Designing a Minibinder for a DUF1488 Family Protein

How can a small helical protein grip a surface that is rich in charge? Charged groups are comfortable in water, and a binder that covers them must offer partners in return, while also fitting the nonpolar groups among them. The target here is a DUF1488 family protein from Lichenibacterium, possibly just one domain of it.

Target sequence: MPLKPTRLPAEEERFEVRFIMREGEEEVDCFVDESAIEDLDGGEDDALVERFGRHRALFEAIASWLHDEGEIPRVELHHVVQFRER

Starting binder, 94 residues: MSIYERIVDRALDIYAEFARENGLSFSPASREELKRAFAAYKERSGPRPSQVVSIVYRIVETHMGLSDEYASKFYILLKEEKRRVSEYLRRNGQ

Predicted complex (target, then binder):
Amino acid sequence: MPLKPTRLPAEEERFEVRFIMREGEEEVDCFVDESAIEDLDGGEDDALVERFGRHRALFEAIASWLHDEGEIPRVELHHVVQFRER
Amino acid sequence: MSIYERIVDRALDIYAEFARENGLSFSPASREELKRAFAAYKERSGPRPSQVVSIVYRIVETHMGLSDEYASKFYILLKEEKRRVSEYLRRNGQ
């Protein structure tokens, strides 16, 4: 089942951002590594959560794709590369 | 020695000292496993040198199964190292 976005705030934790998506009625923890965010966003002096937010829709799409493949929705740099090449 | 290898080795040296101070095991075999994991990551993803410290952090956290407490403490050390590496790379045109 595809993940749906939520309006719940994202949180930075130890070189990653945690954000919540929904599978039906269930909340699902999703993550994106700092390296994936740094690959897309050049705002080096901004908070990581803010940098994530500028690309949130893309990371949500990748997280949903990983979830559909049966993987933990933890977006890493190589997933961004793979997603672009598909 | 490449810039990637130098950053990885320094980050792993920081972990080795952290592990020793906290009574965590960190064998030469584990160190080699982490280096292999980084090499595979580099081949897949093509990271820039400025991205290496945070990638090594994640590799260590995952492969060594760090508790939340230890992961938080190690993160503080590597956050400072990432800042140091970033400044070095900017000053040296990398």
């Amino acid at each position: 089942m595809p993940l749906k976005p939520t309006r719940l705030p994202a949180e930075e934790e130890r070189f990653e951002v945690r954000f919540i998506m929904r599978e039906g009625e269930e909340e699902v923890d999703c993550f994106v590594d700092e390296s994936a965010i740094e690959d897309l966003d050049g705002g080096e002096d901004d908070a990581l959560v803010e940098r994530f937010g500028r690309h949130r829709a893309l990371f949500e799409a990748i997280a949903s794709w990983l979830h559909d493949e049966g993987e933990i929705p933890r977006v890493e740099l190589h997933h961004v590369v793979q997603f672009r090449e598909r | 020695m490449s810039i990637y290898e130098r950053i990885v080795d320094r980050a792993l040296d920081i972990y080795a000292e952290f592990a020793r101070e906290n009574g965590l095991s960190f064998s030469p075999a584990s160190r080699e496993e982490l280096k292999r994991a980084f090499a595979a990551y580099k081949e897949r993803s093509g990271p820039r040198p400025s991205q290496v410290v945070s990638i090594v952090y994640r590799i260590v956290e995952t492969h060594m199964g760090l508790s939340d407490e230890y992961a938080s403490k190690f993160y503080i050390l590597l956050k400072e190292e990432k800042r140091r590496v970033s400044e070095y790379l900017r000053r040296n045109g990398q």

The site combines acidic residues (E16, D33, E34, E38, D39), a loop bearing R14 and F15, and a helix bearing L77 and H78. The binder meets it mainly with helices 2, 3 and 4. All structures and binding outcomes here are computed predictions, and none is measured in an assay. Each design mutates the template, meaning the best binder so far, and is compared with it.

Design 1. The variant with S to I at position 45, Y to E at position 57 and E to W at position 61 is predicted to bind far more weakly than the template. No reliable complex emerges. In the template, S45 of helix 2 rests against target L77 and H78. On helix 3, Y57 covers target R14 and F15, and E61 forms a salt bridge with R14. With all three changed, the cause cannot be singled out.

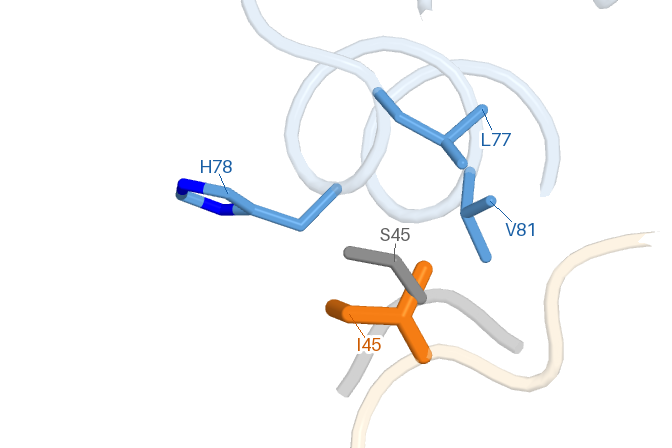
S to I at position 45 beside target L77, H78 and V81, with the old side chain gray, the new one orange and target residues blue. In every panel, a dashed line is a polar contact in that particular model; the description keeps to bonds found in a majority of the models.

Design 2. Consider S to T at position 50, R to D at position 58 and Y to F at position 75. Predicted affinity falls steeply, and the binder's placement becomes uncertain. R58 of helix 3 normally pairs with target E16 and D33, so an aspartate there could turn attraction into repulsion. That is plausible but untested alone, since S50 grazes target E38 and Y75 of helix 4 lies against target R14 and F15.

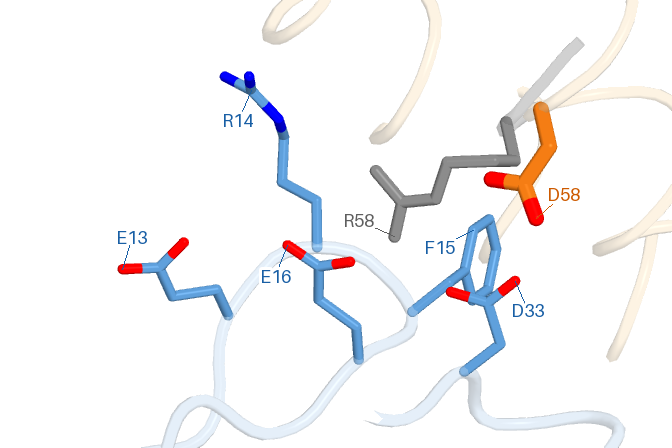
R to D at position 58, with target R14, F15, E16 and D33.

Design 3. With R to D at position 36, the binder appears in the model to match the template. Neither side chain at this helix 2 position makes a lasting contact with the target, which probably explains why the charge reversal is tolerated.

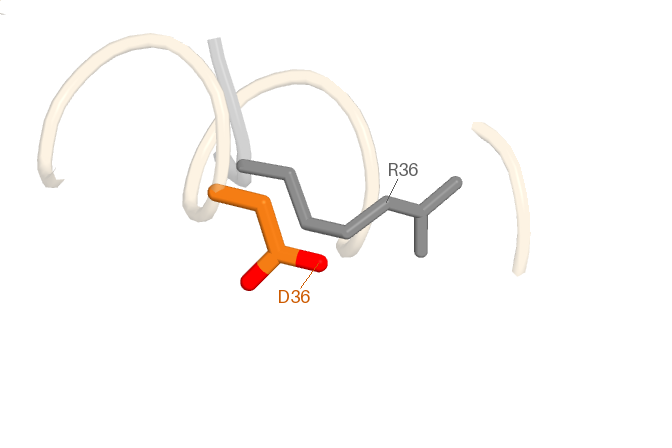
R to D at position 36, with no target residue near enough to draw.

Design 4. Mutating Y to F at position 57 leaves the binder predicted to hold the target about as tightly as before. Removing the hydroxyl costs a hydrogen bond to target R14, but the ring still lies against R14 and F15. New hydrogen bonds join binder R58 to the target F15 backbone, and the binder D68 backbone to R14. The hydroxyl seems dispensable, and the template is unchanged.

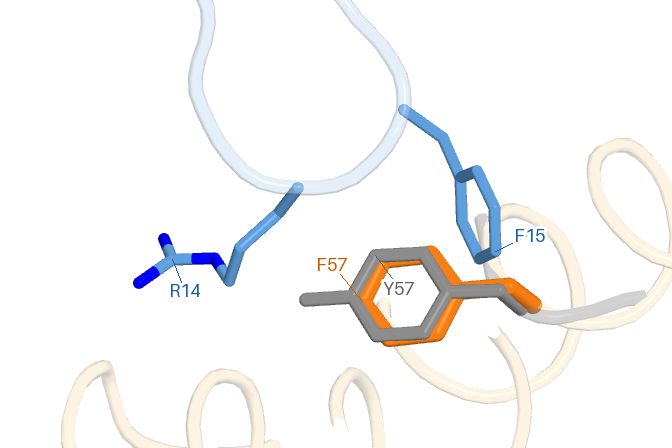
Y to F at position 57, with target R14 and F15.

Design 5. When Y to L at position 41, R to Y at position 44 and R to K at position 58 are introduced, predicted binding holds steady. On helix 2, L41 gives up the tyrosine's contact with target L77, while Y44 keeps target H78 and adds a hydrogen bond to target Q82. K58 retains the salt bridge to target E16 but loses D33 and the hydrogen bond to the R14 backbone. Binder S50 and S54 gain contacts with target E38 and E34, respectively, so gains may offset losses.

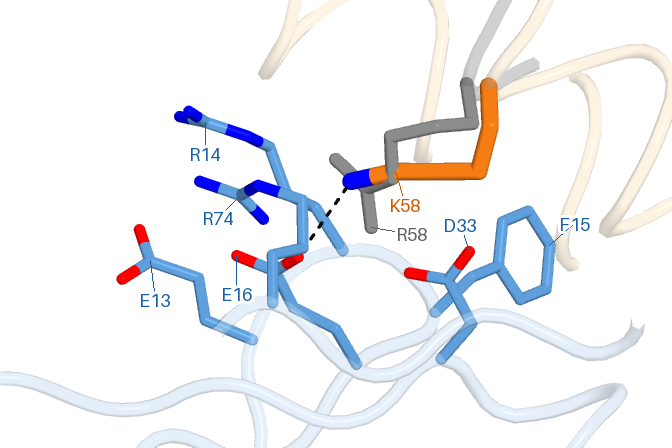
R to K at position 58, with target R14, E16, D33 and R74.

Design 6. The variant with D to replace Y at position 57 is expected to bind much more weakly than the template, and no dependable binding arrangement is found. Aspartate might seem a natural partner for target R14, but it lacks the broad face that tyrosine and phenylalanine lay against R14 and F15. That packing appears to matter more than complementary charge.

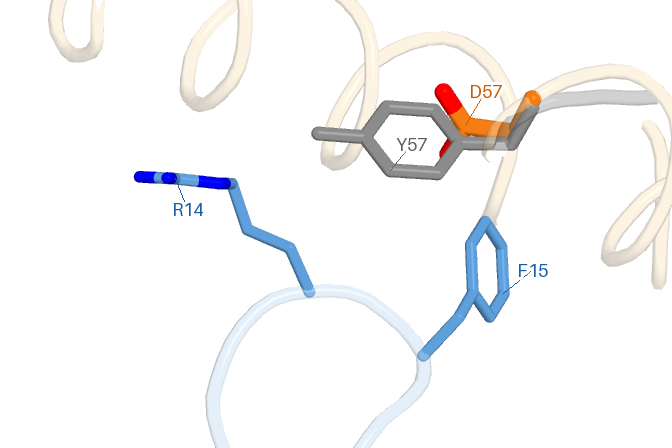
Y to D at position 57, overlaid on the template's pose with target R14 and F15.

Design 7. Consider D to Q at position 68. Computed affinity is essentially unchanged. This helix 4 residue loses its salt bridge with target R14 and now only brushes target E13 and R14. The hydrogen bond from binder S72 to R14 also disappears. These polar links seem expendable, perhaps because R14 has other partners.

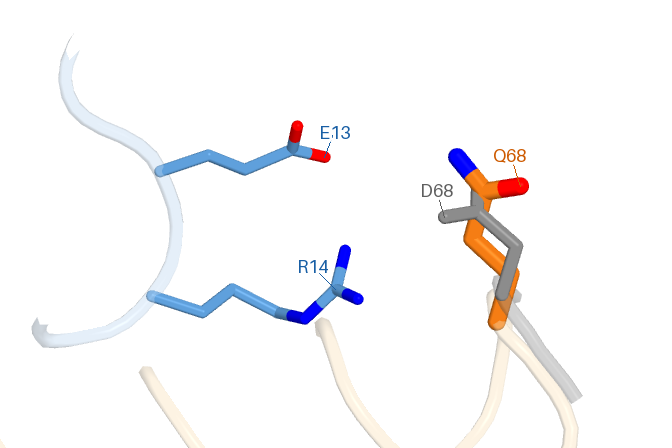
D to Q at position 68, with target E13 and R14.

Design 8. With F to S at position 26, S to D at position 72 and L to M at position 78, the binder is predicted to equal the template. Position 26 lies in a loop off the interface. On helix 4, D72 replaces a hydrogen bond to target R14 with a salt bridge, while binder Y57 loses its own hydrogen bond to R14. M78 meets target F15 as leucine does. The result suggests an even exchange, and the starting binder remains the template.

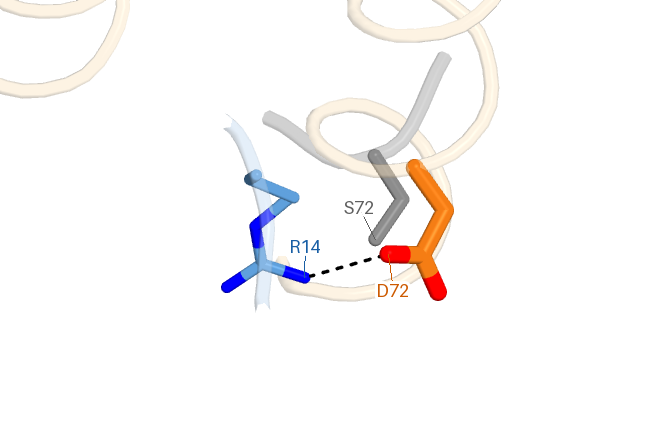
S to D at position 72, with target R14.

Design 9. Combining S to I at position 45, R to K at position 58 and A to E at position 71 gives looser predicted binding. I45 still touches target L77 and H78, but neighboring binder R44 loses H78. K58 pairs with target E16 and D33, though without arginine's backbone hydrogen bond. E71 of helix 4 gains a salt bridge to target R14, while binder E61 and Y57 lose their polar links to it. The new acid may merely displace existing partners, but no mutation is isolated.

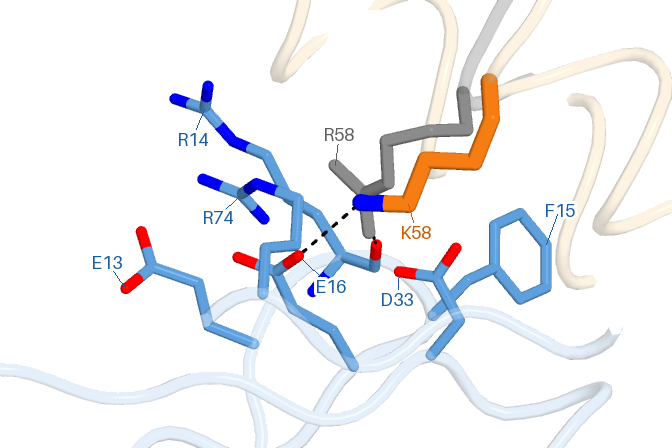
R to K at position 58, with target R14, F15, E16 and D33.

Design 10. When S to E at position 50 is introduced, predicted binding improves. Serine and glutamate both make only glancing contact with target E38, so the contacts do not explain the gain. Glutamate might stabilize helix 3, but that is conjecture. This design becomes the template.

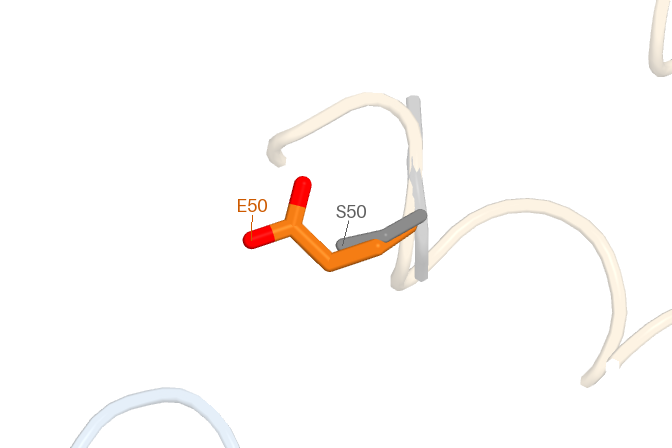
S to E at position 50, with no target residue near enough to draw.

Design 11. The variant with S to N at position 45 is expected to bind more weakly than the template. Asparagine keeps the contacts with target L77 and H78 and adds a hydrogen bond to the H78 backbone. Elsewhere, binder S54 gains a hydrogen bond to target E34, while binder D68 comes near the like charge of target E13. The larger residue may shift the binder unfavorably, and added hydrogen bonds evidently need not help.

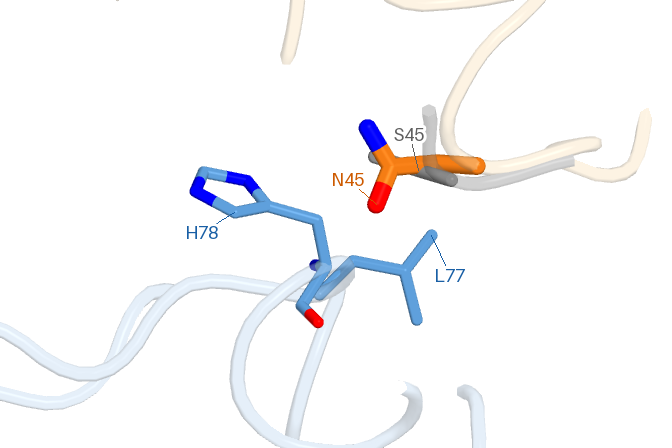
S to N at position 45, with target L77 and H78.

Design 12. Consider Y to K at position 57. Predicted affinity drops sharply, and the model cannot place the binder with confidence. Lysine removes the ring and would bring positive charge toward target R14. Since aspartate is also heavily penalized here, the missing aromatic surface is the simplest shared explanation.

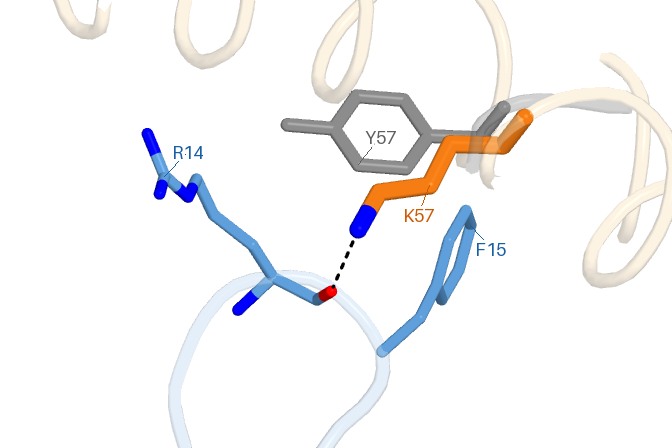
Y to K at position 57, with target R14 and F15.

Design 13. With A to R at position 40, Y to F at position 57 and H to R at position 63, the binder is predicted to outbind the template. F57 preserves the packing against target R14 and F15, and binder R58 again gains a hydrogen bond to the F15 backbone. Positions 40 and 63, on helices 2 and 3, make no persistent target contact before or after. The arginines might attract the acidic target from a distance. F57 alone is neutral in the starting binder, however, and credit here cannot be assigned. All three mutations join E50 in the new template.

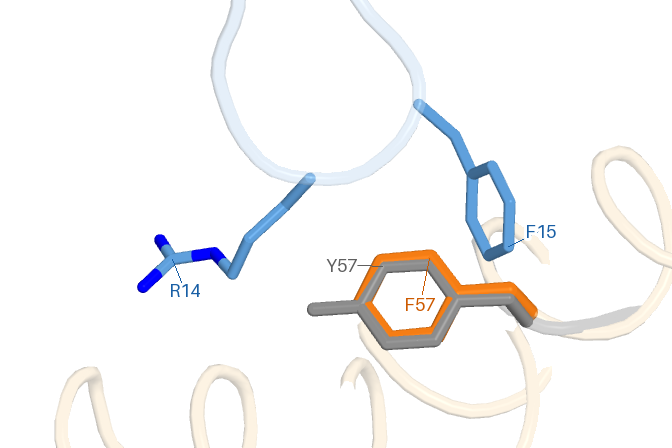
Y to F at position 57, with target R14 and F15.

Design 14. Mutating I to F at position 55, F to W at position 57 and K to Y at position 79 gives far looser predicted binding, with no trustworthy complex. In the template, I55 of helix 3 sits against target S35, F57 covers target R14 and F15, and K79 of helix 4 skims F15. Three bulkier side chains may overcrowd the interface, although any one could be responsible.

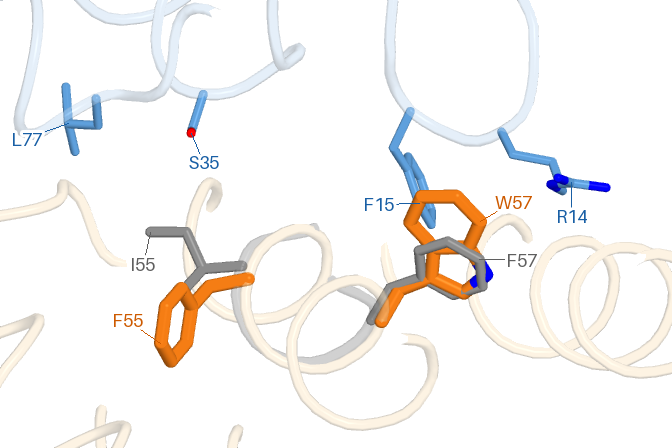
F to W at position 57 and I to F at position 55, overlaid on the template's pose with target R14, F15, S35 and L77.

Design 15. When I to L at position 3, S to N at position 45 and S to R at position 86 are introduced, predicted binding declines greatly. Position 3, in helix 1, stays clear of the target. R86 of helix 4 gains a hydrogen bond to the target E44 backbone. N45 still meets target L77 and H78, but binder R44 loses H78 and binder Q51 loses its packing against target S35. Asparagine is suspect from design 11, though it may not account for the whole decline.

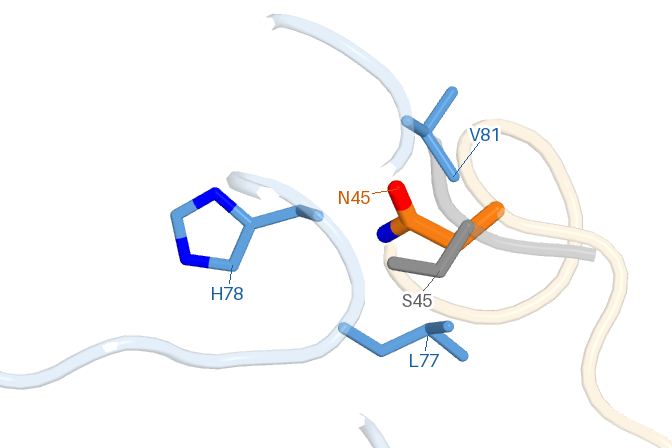
S to N at position 45, with target L77, H78 and V81.

Design 16. The variant with R to L at position 44, S to Y at position 72 and L to M at position 78 is expected to bind more weakly than the template. L44 scarcely reaches target H78, and Y72 gives up serine's hydrogen bond to target R14. Binder R48 also loses its salt bridge with target D39. M78 keeps its contact with target F15, as in design 8, so the other mutations are likelier causes.

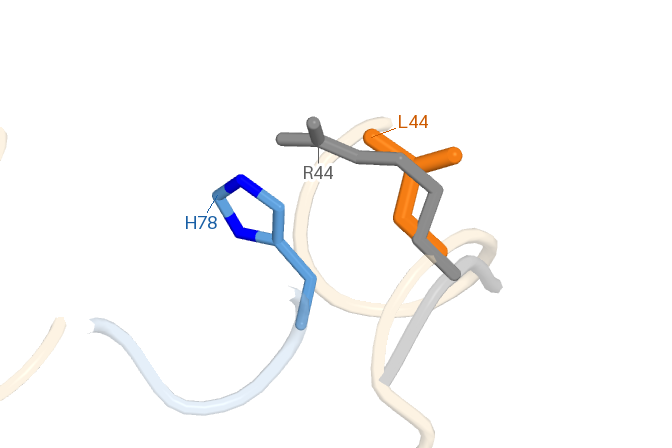
R to L at position 44, with target H78.

The best binder is design 13, which carries R40, E50, F57 and R63 and is predicted to bind far better than the starting sequence, with a confidently modelled interface.

Final sequence: MSIYERIVDRALDIYAEFARENGLSFSPASREELKRAFARYKERSGPRPEQVVSIVFRIVETRMGLSDEYASKFYILLKEEKRRVSEYLRRNGQ

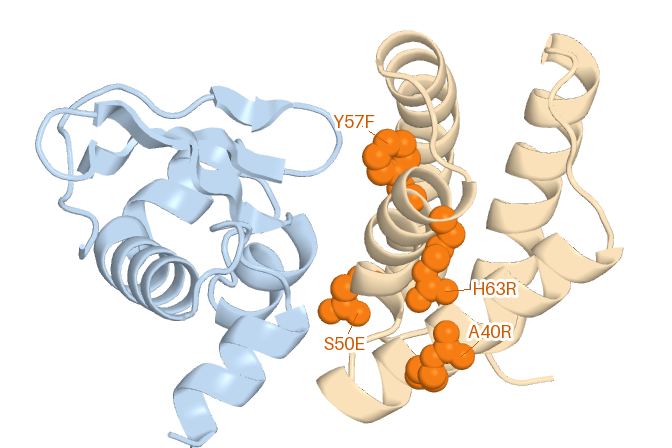
The final complex, with the target pale blue, the binder pale orange and side chains that differ from the start as orange spheres.

The predictions favor a binder built around target R14 and F15. Binder position 57 is best served by phenylalanine or tyrosine, supported by the packing of S54, A71, Y75 and L78. Binder E61, D68 and S72 supply polar partners for R14, although D68 is replaceable and neither design with an added acid there gains.

The target's acidic patch is met by positive side chains: binder R58 for E16 and D33, R48 for D39, and K82 for E34 and E38. The last two are never varied. Against target L77 and H78, the predictions favor a small serine at position 45, with Y41 and R44 alongside. Glutamate at position 50 helps, and the set of R40, F57 and R63 helps further, for reasons the contacts leave open.

The clearest things to avoid are a charged residue at position 57 and asparagine at position 45. An acid at position 58 and added bulk at positions 45, 55 and 57 also look unfavorable, though that evidence comes mostly from combined mutations.